Changing a small helical binder against a DUF86 domain protein, one trial at a time

One arginine stands out on the surface considered here, a positive charge on a target helix with greasy side chains close by. The target is a bacterial DUF86 domain-containing protein, and the binder is a minibinder of 68 residues. Every structure and every binding effect described below is computed, not measured.

Target sequence: MNPEKIQWLRGELVNLESAATHLQFSLERSQQLIHCSTWALEELERLESLTSRFARLADLLIQRVMRLIDELELTPQGTVLDRIQRAEKRGWMAQAGQLVQIRELRNLIAHEYANDKMPEIYRAVVTLTPVLLAAIPQVKQYSNALISRYDAGIV

Starting binder sequence: PSLKELIKFLIALIISFIKTIISFGKKAAAGEPTKQEFEEFYNDVEDKIFDIELAILKIEKKIKEENQ

Predicted starting complex, target first:
């Protein structure tokens, strides 16, 4: 087990928890806004913050933490879709399909694919945020068990 | 979205992926990439492969639905 990667995982878990806390706060402030058809500039700022925090947490989880866990466990390299499907098998998500939806939504947000669909994006973010947040404790528990095995000299 | 629209989108994704490869190849030919530049390239490639793979799955689903 590479000690540099274990140290990296510890740091990413701190980042993951912080991002999850920020996203939860934004969800609580903004979830009622999706029932409107138009928004004031202040309300749009809150929705944009929620959306940005959703994309950040999804990226941290899927692109960083899950990849690092695969590397630490010597899982053969695969695609992001393979990584997402493994999350279901590892018990981090009830259904891999929801994590596919989360990653697809993150890509839309990050790559400016949804110019005329922002209201649909905001509603999807509110819907999928609880699903994304529910995965975080499971991944943290899994990661902490991995770190504990390393600290004990088993790996 | 129609099958034609899905295929057009897939082609656009493949072109974007090819541009990413060419752009990084030009950087590598001009000098050694930093660790950060290589990591950014790897992440961008992963993103584009995911989009392509998902687009292919959507096309396969559409073909199945039209054969039903």
């Amino acid at each position: 087990m590479n000690p540099e990667k274990i140290q990296w995982l510890r740091g990413e878990l701190v980042n993951l928890e912080s991002a999850a806390t920020h996203l939860q706060f934004s969800l609580e402030r903004s979830q009622q806004l999706i029932h409107c058809s138009t928004w004031a500039l202040e309300e749009l700022e809150r929705l944009e913050s929620l959306t940005s925090r959703f994309a950040r947490l999804a990226d941290l989880l899927i692109q960083r933490v899950m990849r690092l866990i695969d590397e630490l466990e010597l899982t053969p390299q695969g695609t992001v879709l393979d990584r997402i499907q493994r999350a279901e098998k590892r018990g981090w998500m009830a259904q891999a399909g929801q994590l596919v939806q989360i990653r697809e939504l993150r890509n839309l947000i990050a790559h400016e694919y949804a110019n005329d669909k922002m209201p649909e994006i905001y509603r999807a973010v509110v819907t999928l945020t609880p699903v994304l947040l529910a995965a975080i404790p499971q991944v943290k528990q899994y990661s902490n068990a991995l770190i504990s095995r390393y600290d004990a000299g088993i790996v | 979205p129609s099958l034609k629209e899905l295929i057009k989108f897939l082609i656009a994704l493949i072109i974007s992926f090819i541009k990413t490869i060419i752009s990084f190849g030009k950087k590598a030919a001009a000098g050694e990439p930093t660790k950060q530049e290589f990591e950014e390239f790897y992440n961008d490639v992963e993103d584009k492969i995911f989009d392509i793979e998902l687009a292919i799955l959507k096309i396969e689903k559409k073909i199945k639905e039209e054969n039903q």

The arginine is R103 of the target. Near it lie greasy residues (I62, V80, I84, V100), further arginines (R67, R83), acids (E71, E104) and polar or aromatic groups (N107, Y113). A binder therefore meets both oily surface and charge. Each trial changes the parent sequence, meaning the best design so far. At the outset the modelled placement of the binder on the target is too uncertain for any contact to be read.

Trial 1. The changes are E46Y, D47S and E53Q, all in helix 2 of the binder. Two acids and a third acidic side chain give way to an aromatic ring, a small hydroxyl and a neutral amide. What the old residues touch is unknown. The complex formed by the target and the binder bearing E46Y, D47S and E53Q is likely looser than with the parent sequence, which stays in place. No contacts can be read for the new residues either. One possible reason is charge: three negative charges vanish from a binder facing a target with several arginines.

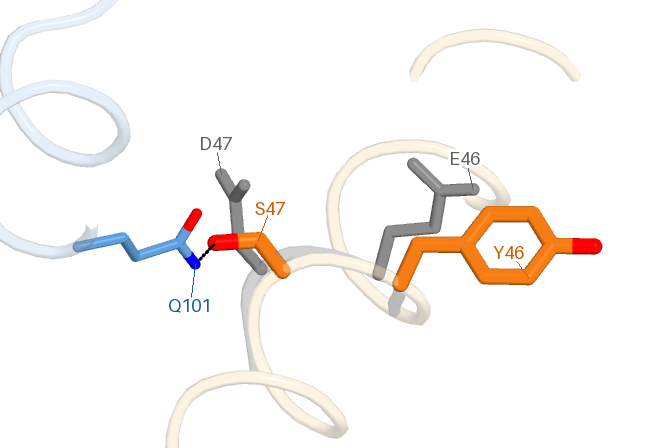
Close-up of E46Y and D47S with the old binder laid onto the new pose, the old side chains gray, the new ones orange and target residue Q101 blue. Dashes in these pictures mark polar contacts in a single prediction; the text counts only contacts that most of the models share.

Trial 2. The changes are I49N and E53M, again in helix 2. At 49 a greasy side chain becomes polar, and at 53 a charged one becomes greasy. The contacts of I49 and E53 are not resolved. The likely effect of I49N with E53M is that binding gets neither stronger nor weaker, so the parent sequence stands. The modelled placement remains unsettled, and nothing in it shows whether the two changes are harmless or offset each other.

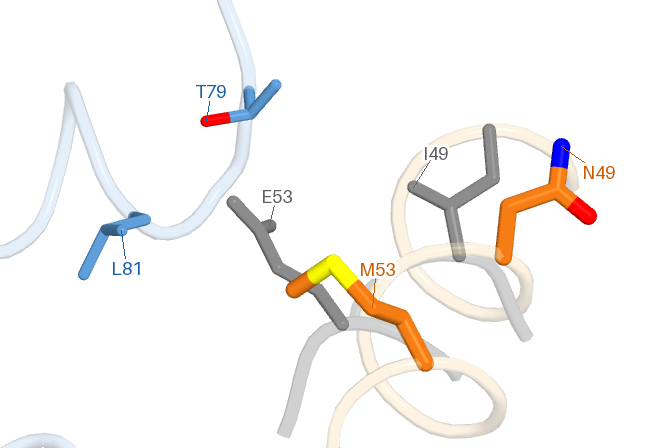
Close-up of I49N and E53M, with target residues T79 and L81.

Trial 3. The changes are E39D, I49E and E53F in helix 2. E39D keeps the charge on a shorter side chain, I49E puts a charge where a greasy residue was, and E53F swaps an acid for a ring. The old residues have no dependable contacts to compare. Binder with E39D, I49E and E53F — a weaker hit than the parent sequence, by prediction. The parent sequence is kept. The new side chains cannot be placed reliably, so the contacts do not say which change is to blame.

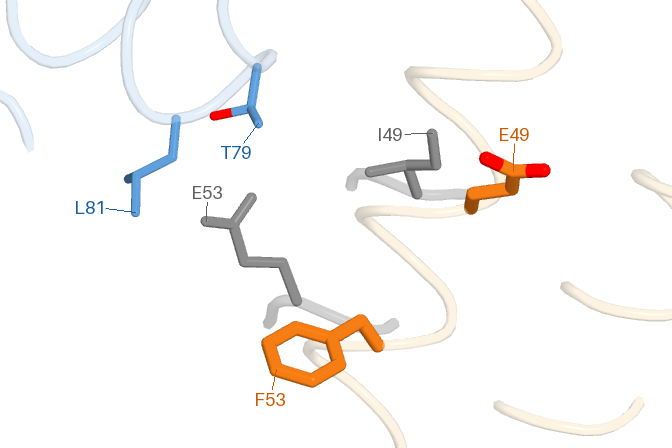
Close-up of I49E and E53F, with target residues T79 and L81.

Trial 4. The changes are E46F, D47W and E53V, which turn three acids of helix 2 into greasy residues, two of them aromatic. The partners of the acids are still unknown. The variant of the binder with E46F, D47W and E53V is predicted to lose affinity, and the parent sequence carries on. No reliable contacts appear for F46, W47 or V53. Losing three negative charges at once may again be costly near the target's arginines, though the trial cannot separate one position from another.

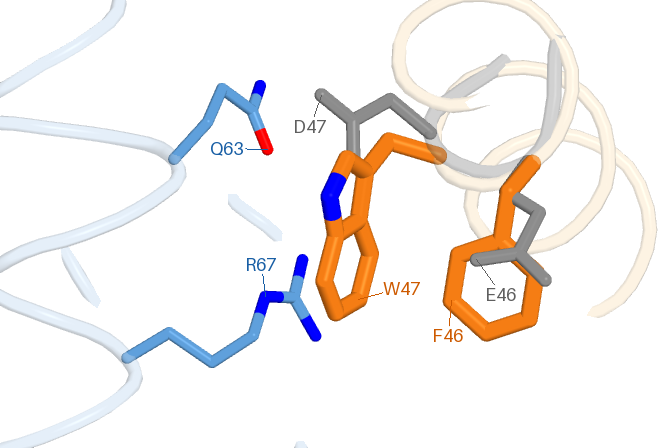
Close-up of E46F and D47W with the old binder laid onto the new pose, and target residues Q63 and R67.

Trial 5. The changes are Y42T and D51H in helix 2. Y42T trades a large ring for a small hydroxyl side chain, and D51H trades an acid for a ring that can be neutral or positive. Neither old residue has a readable contact. The complex formed by the target and the binder bearing Y42T and D51H is likely no different from one with the parent sequence, which remains. The new residues are equally unresolved, so the lack of effect goes unexplained.

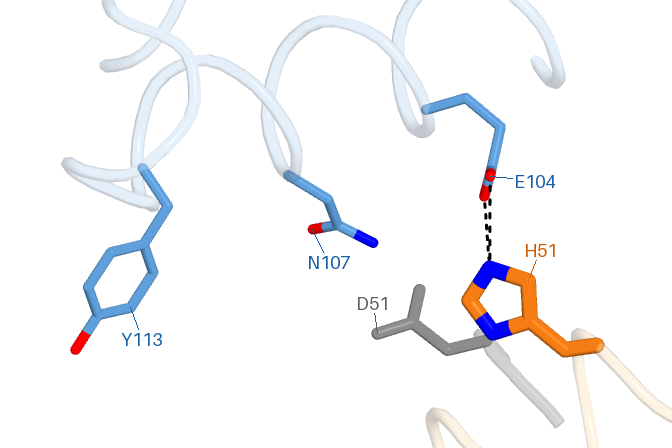
Close-up of D51H, with target residues E104, N107 and Y113.

Trial 6. The changes are F50Y and L54W, one helical turn apart in helix 2. F50Y adds a hydroxyl to a ring, while L54W replaces a medium greasy side chain with a much larger one. The original contacts are uncertain. The likely effect of F50Y with L54W is that binding gets neither stronger nor weaker, and the parent sequence is retained. Both positions stay greasy or aromatic, which may be why little changes, but no trustworthy contacts support the idea.

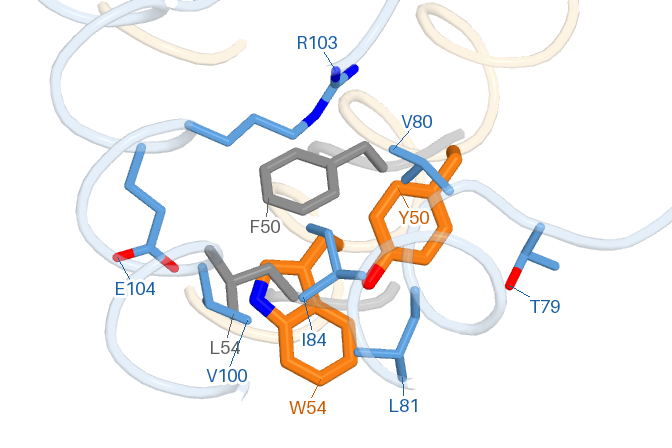
Close-up of F50Y and L54W, with target residues T79, V80, L81, I84, V100, R103 and E104.

Trial 7. The changes are D51N and E53W in helix 2. D51N keeps roughly the same size but removes the charge; E53W replaces an acid with the bulkiest aromatic side chain. What D51 and E53 touch cannot be stated. Binder with D51N and E53W — a weaker hit than the parent sequence, by prediction. The parent sequence stays. The new contacts are unclear too, and the loss of two negative charges is only a possible cause.

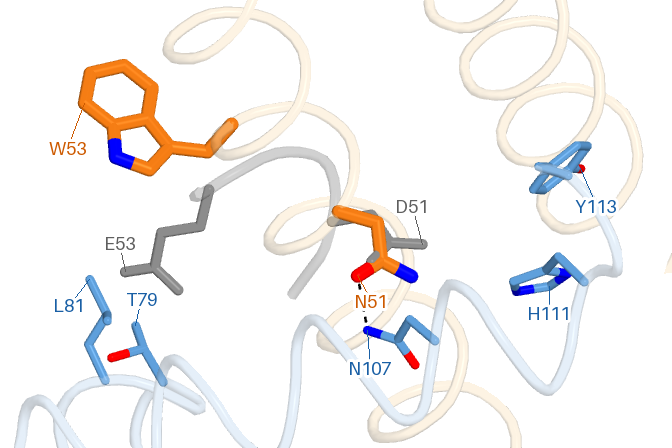
Close-up of D51N and E53W, with target residues T79, L81, N107, H111 and Y113.

Trial 8. The changes are F9Y in helix 1 and D44E in helix 2. Both are conservative: F9Y adds a hydroxyl to the ring, and D44E lengthens an acid. The old contacts are unresolved. The variant of the binder with F9Y and D44E is predicted to gain affinity. Both changes are carried forward in the parent sequence. Contacts elsewhere in the complex can now be read, yet neither Y9 nor E44 holds a lasting contact with the target, so the contacts do not explain the gain or divide it between the two.

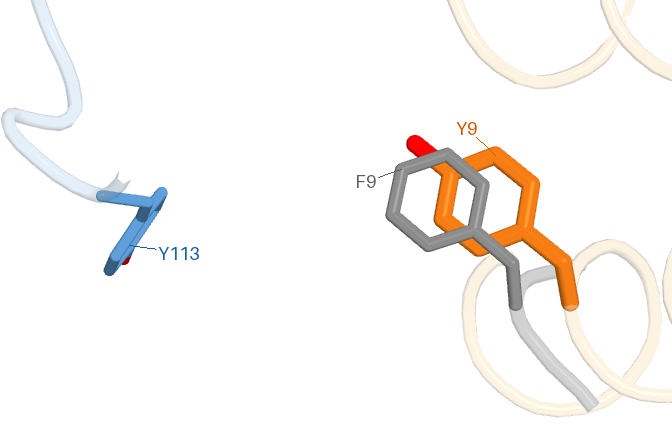
Close-up of F9Y, with target residue Y113.

Trial 9. The changes are E46D and E53R in helix 2. In the parent sequence, E46 hydrogen-bonds to target Q63, packs against V80 and forms a salt bridge with R83. E53 hydrogen-bonds to T79 and packs against T79 and L81. The complex formed by the target and the binder bearing E46D and E53R is likely looser than with the parent sequence, which is unchanged. The placement becomes uncertain, so no new contacts can be given. D46 keeps the charge but is shorter than E46, and may reach R83 less well; E53R could contribute as well.

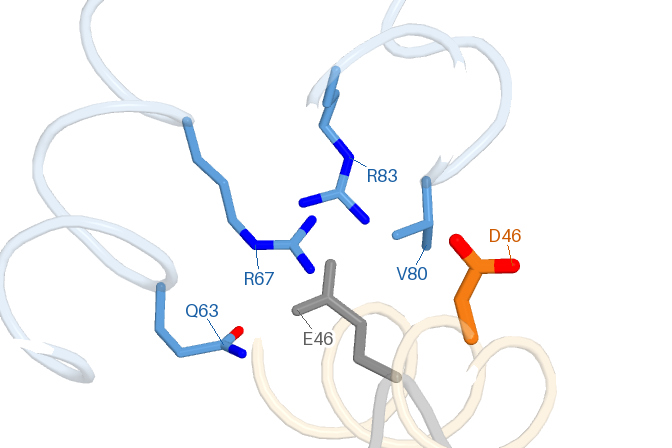
Close-up of E46D, with target residues Q63, R67, V80 and R83.

Trial 10. The changes are N43S, F50T and L54K in helix 2. N43 only grazes target Q63 and R67, F50 packs against V80 and R103, and L54 packs against E104. The likely effect of N43S, F50T and L54K together is that binding gets much weaker. The parent sequence holds its place. The model no longer fixes the binder on the target. T50 is far smaller than F50 and probably covers less of the surface around V80, but the three changes are not separated.

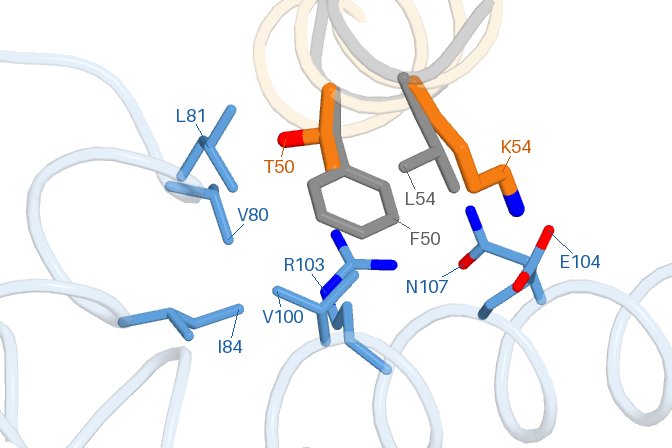
Close-up of F50T and L54K with the variant laid onto the earlier design's pose, and target residues V80, L81, I84, V100, R103, E104 and N107.

Trial 11. The changes are I49P, E53Q and K58E in helix 2. I49 packs against target T79, E53 hydrogen-bonds to T79 and packs against T79 and L81, and K58 forms a salt bridge with E104. Proline is a poor fit inside a helix, and K58E reverses a charge. Binder with I49P, E53Q and K58E — a much weaker hit than the parent sequence, by prediction. The parent sequence remains. No dependable contacts survive. E58 would set a negative charge near the negative E104, a likely part of the loss, with I49P another candidate.

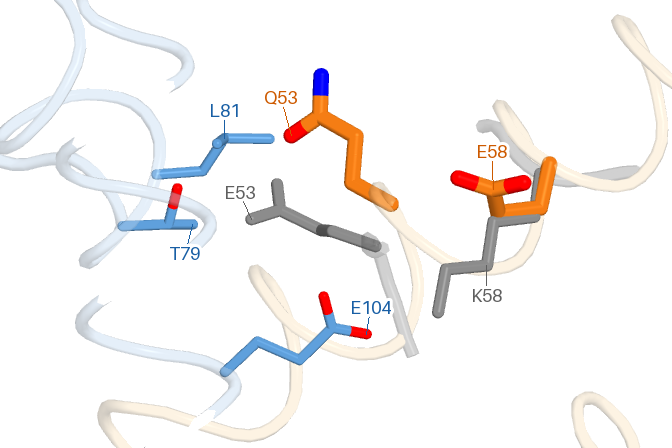
Close-up of E53Q and K58E with the variant laid onto the earlier design's pose, and target residues T79, L81 and E104.

Trial 12. The changes are F50E and L54H in helix 2. F50 packs against target V80 and R103, and L54 against E104. The variant of the binder with F50E and L54H is predicted to keep its affinity, with no clear advantage, so the parent sequence stands. The binder sits differently on the target. E50 packs against T79 and V80 and hydrogen-bonds to the backbone of V80, while H54 has only slight contact with E104. The new polar contact may make up for the lost ring.

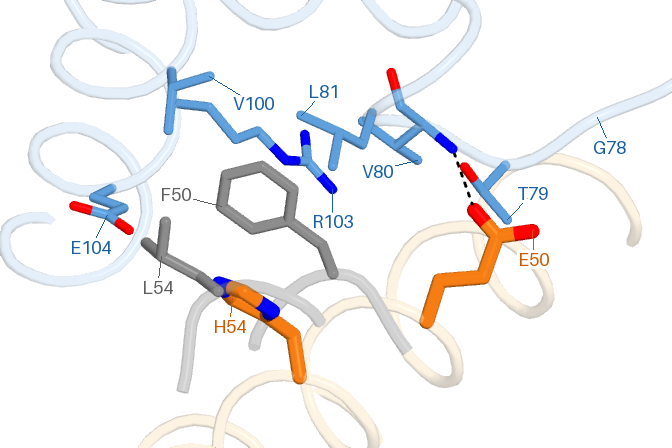
Close-up of F50E and L54H, with target residues G78, T79, V80, L81, V100, R103 and E104.

Trial 13. The changes are N43Q and E53Q in helix 2. N43 has only light contact with target Q63 and R67; E53 hydrogen-bonds to T79 and packs against T79 and L81. The complex formed by the target and the binder bearing N43Q and E53Q is likely no different from one with the parent sequence, which is kept. Q43 now hydrogen-bonds to Q63 and packs against it, and Q53 repeats the contacts of E53. A neutral amide can still hydrogen-bond to T79, which may be why losing the charge at 53 costs little here.

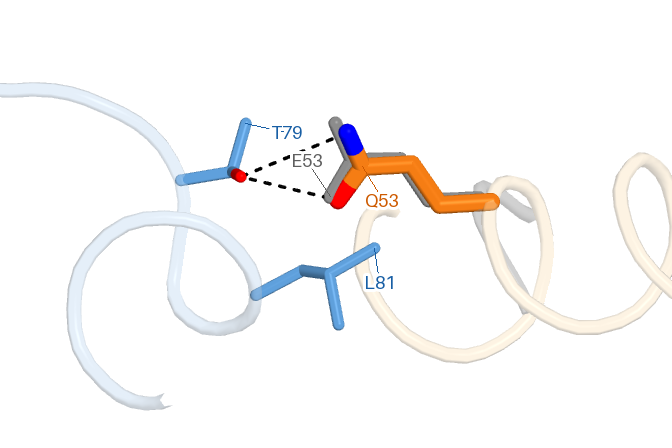
Close-up of E53Q, with target residues T79 and L81.

Trial 14. The changes are Y42Q and D47N in helix 2. Y42 packs against target R67, and D47 forms salt bridges with R103 and R106. The likely effect of Y42Q with D47N is that binding gets weaker, and the parent sequence goes on unaltered. The new contacts cannot be read with confidence. N47 is close to D47 in size but has no charge, so it cannot keep the salt bridges; the loss of the Y42 ring may matter too.

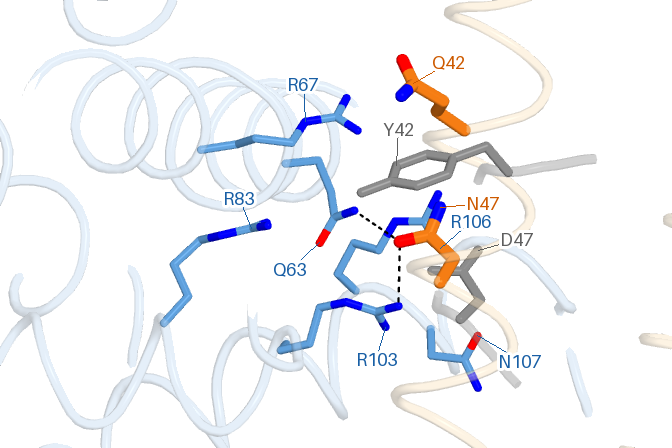
Close-up of Y42Q and D47N, with target residues Q63, R67, R83, R103, R106 and N107.

Trial 15. The changes are F50Q, D51W and L54F in helix 2. F50 packs against target V80 and R103, D51 hydrogen-bonds to N107, and L54 packs against E104. Binder with F50Q, D51W and L54F — a weaker hit than the parent sequence, by prediction. The parent sequence is retained. The modelled placement is lost. W51 is far bulkier than D51 and may not fit beside N107, although the other two changes could be responsible instead.

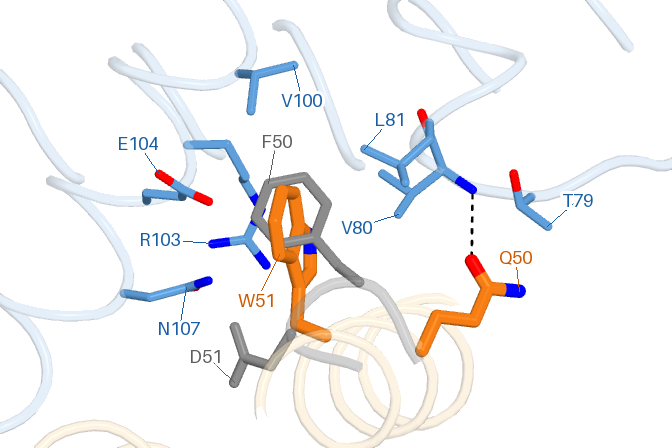
Close-up of F50Q and D51W, with target residues T79, V80, L81, V100, R103, E104 and N107.

Trial 16. The changes are Q36M, D47W and K48M in helix 2. D47 forms salt bridges with target R103 and R106, while Q36 and K48 have no lasting contact. The variant of the binder with Q36M, D47W and K48M is predicted to gain a great deal of affinity. All three changes join F9Y and D44E in the parent sequence. The binder shifts: W47 packs against I62, V80, I84 and R103, M36 packs against W8, and M48 just meets R103. In helix 1, E5 gains a salt bridge with K117, and Y9 now hydrogen-bonds to N107 and packs against it. Lost are the packing of Y42 on R67, E46 on V80 and I49 on T79. The broad greasy ring of W47 probably repays the lost salt bridges, though D47W also appears in the weaker trial 4, so its company seems to matter.

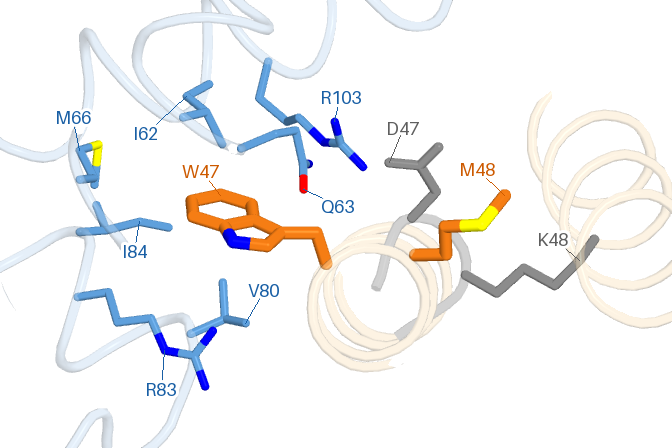
Close-up of D47W and K48M, with target residues I62, Q63, M66, V80, R83, I84 and R103.

Trial 17. The changes are Y9L in helix 1 and E39P in helix 2. Y9 hydrogen-bonds to target N107 and packs against N107, L108 and Y113. E39 sits near E71, a pair of like charges. The complex formed by the target and the binder bearing Y9L and E39P is likely much looser than with the parent sequence, which stays. No reliable placement remains. L9 is greasy but has no hydroxyl to hydrogen-bond to N107, a plausible cause, while proline within helix 2 may do separate harm.

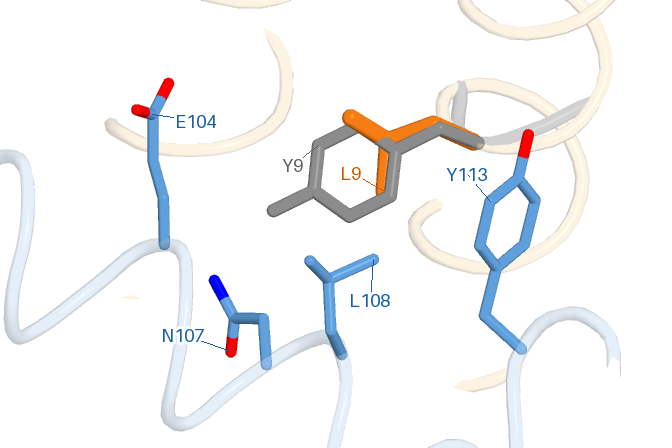
Close-up of Y9L with the variant laid onto the earlier design's pose, and target residues E104, N107, L108 and Y113.

Trial 18. The changes are E44H, W47M and D51T in helix 2. E44 has slight contact with target Q63. W47 packs against I62, V80, I84 and R103. D51 forms a salt bridge with R103, packs against it, and hydrogen-bonds to N107. The likely effect of E44H, W47M and D51T together is that binding gets much weaker, and the parent sequence is kept. The new contacts are undefined. T51 has no charge to pair with R103, and M47 lacks the wide ring of W47; either could contribute.

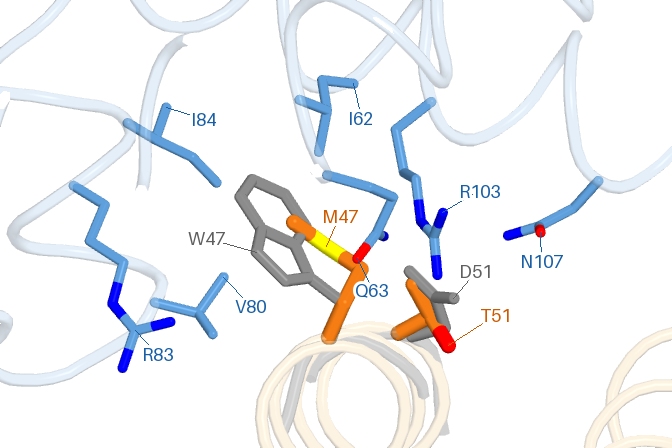
Close-up of W47M and D51T with the variant laid onto the earlier design's pose, and target residues I62, Q63, V80, R83, I84, R103 and N107.

Trial 19. The changes are Y9E and L13Y in helix 1 and F50M in helix 2. Y9 hydrogen-bonds to target N107 and packs against N107, L108 and Y113; L13 packs against N107; F50 packs against V80 and I84. Binder with Y9E, L13Y and F50M — a much weaker hit than the parent sequence, by prediction. The parent sequence is unchanged. The model gives no firm placement. E9 has no ring to pack beside L108 and Y113, a likely part of the loss, but the trial does not isolate it.

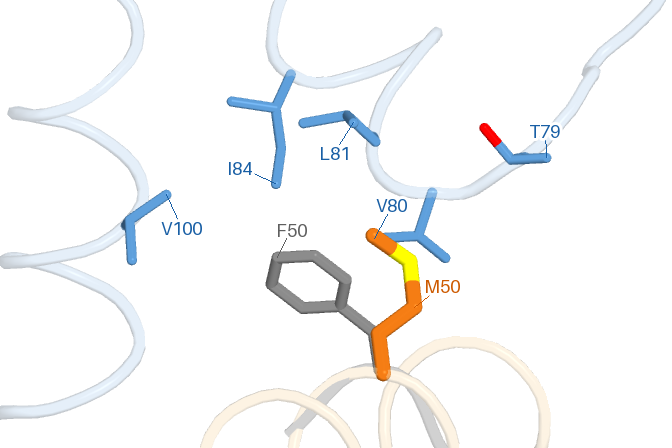
Close-up of F50M with the variant laid onto the earlier design's pose, and target residues T79, V80, L81, I84 and V100.

The best design overall is the one from trial 16, carrying F9Y, Q36M, D44E, D47W and K48M. It is predicted to bind far better than the starting sequence, with a confidently modelled interface.

Final binder sequence: PSLKELIKYLIALIISFIKTIISFGKKAAAGEPTKMEFEEFYNEVEWMIFDIELAILKIEKKIKEENQ

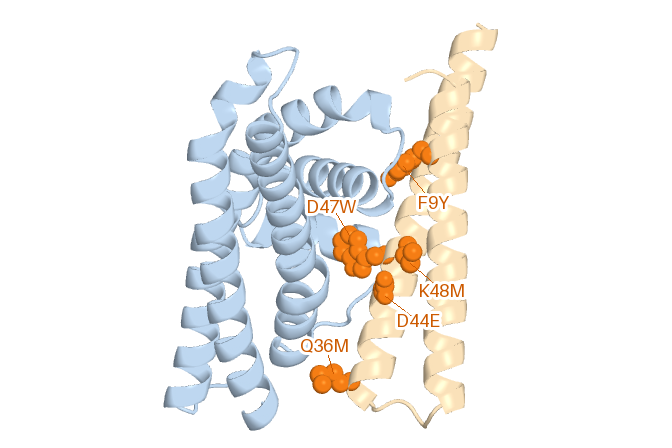
The whole final complex, with the target pale blue, the binder pale orange and the side chains that differ from the start shown as orange spheres.

What this target wants, as far as the predictions favor anything, is a greasy, aromatic center ringed by matched charges. Binder position 47 carries the center: a tryptophan there covers I62, V80, I84 and R103, with F50 beside it on V80 and I84. Methionine at either position appears only in much weaker sets. Position 9 favors tyrosine, which combines a ring with a hydrogen bond to N107; leucine and glutamate there both come with large predicted losses. M36 adds greasy contact with W8, and L13 packs on N107.

Around this center the predictions favor acids facing the target's bases: E5 toward K117, E46 toward R83 and D51 toward R103, where D51 also hydrogen-bonds to N107. Every replacement tried at 46 falls in a weaker set, even the shorter acid. K58 suits E104, and reversing its charge is best avoided. N43 hydrogen-bonds to Q63 and R83 in the final design, though glutamine seems tolerable in the earlier one.

Some positions stay open. At 53, glutamine and methionine each appear in a set with no predicted change, but also beside losses in the case of glutamine, and the final interface shows no contact there. At 54, tryptophan and histidine come with no change, lysine and phenylalanine with losses. Proline within helix 2 is worth avoiding, since both sets containing it are predicted to be much weaker. Because every trial combines changes, these are leanings for single positions, not proofs.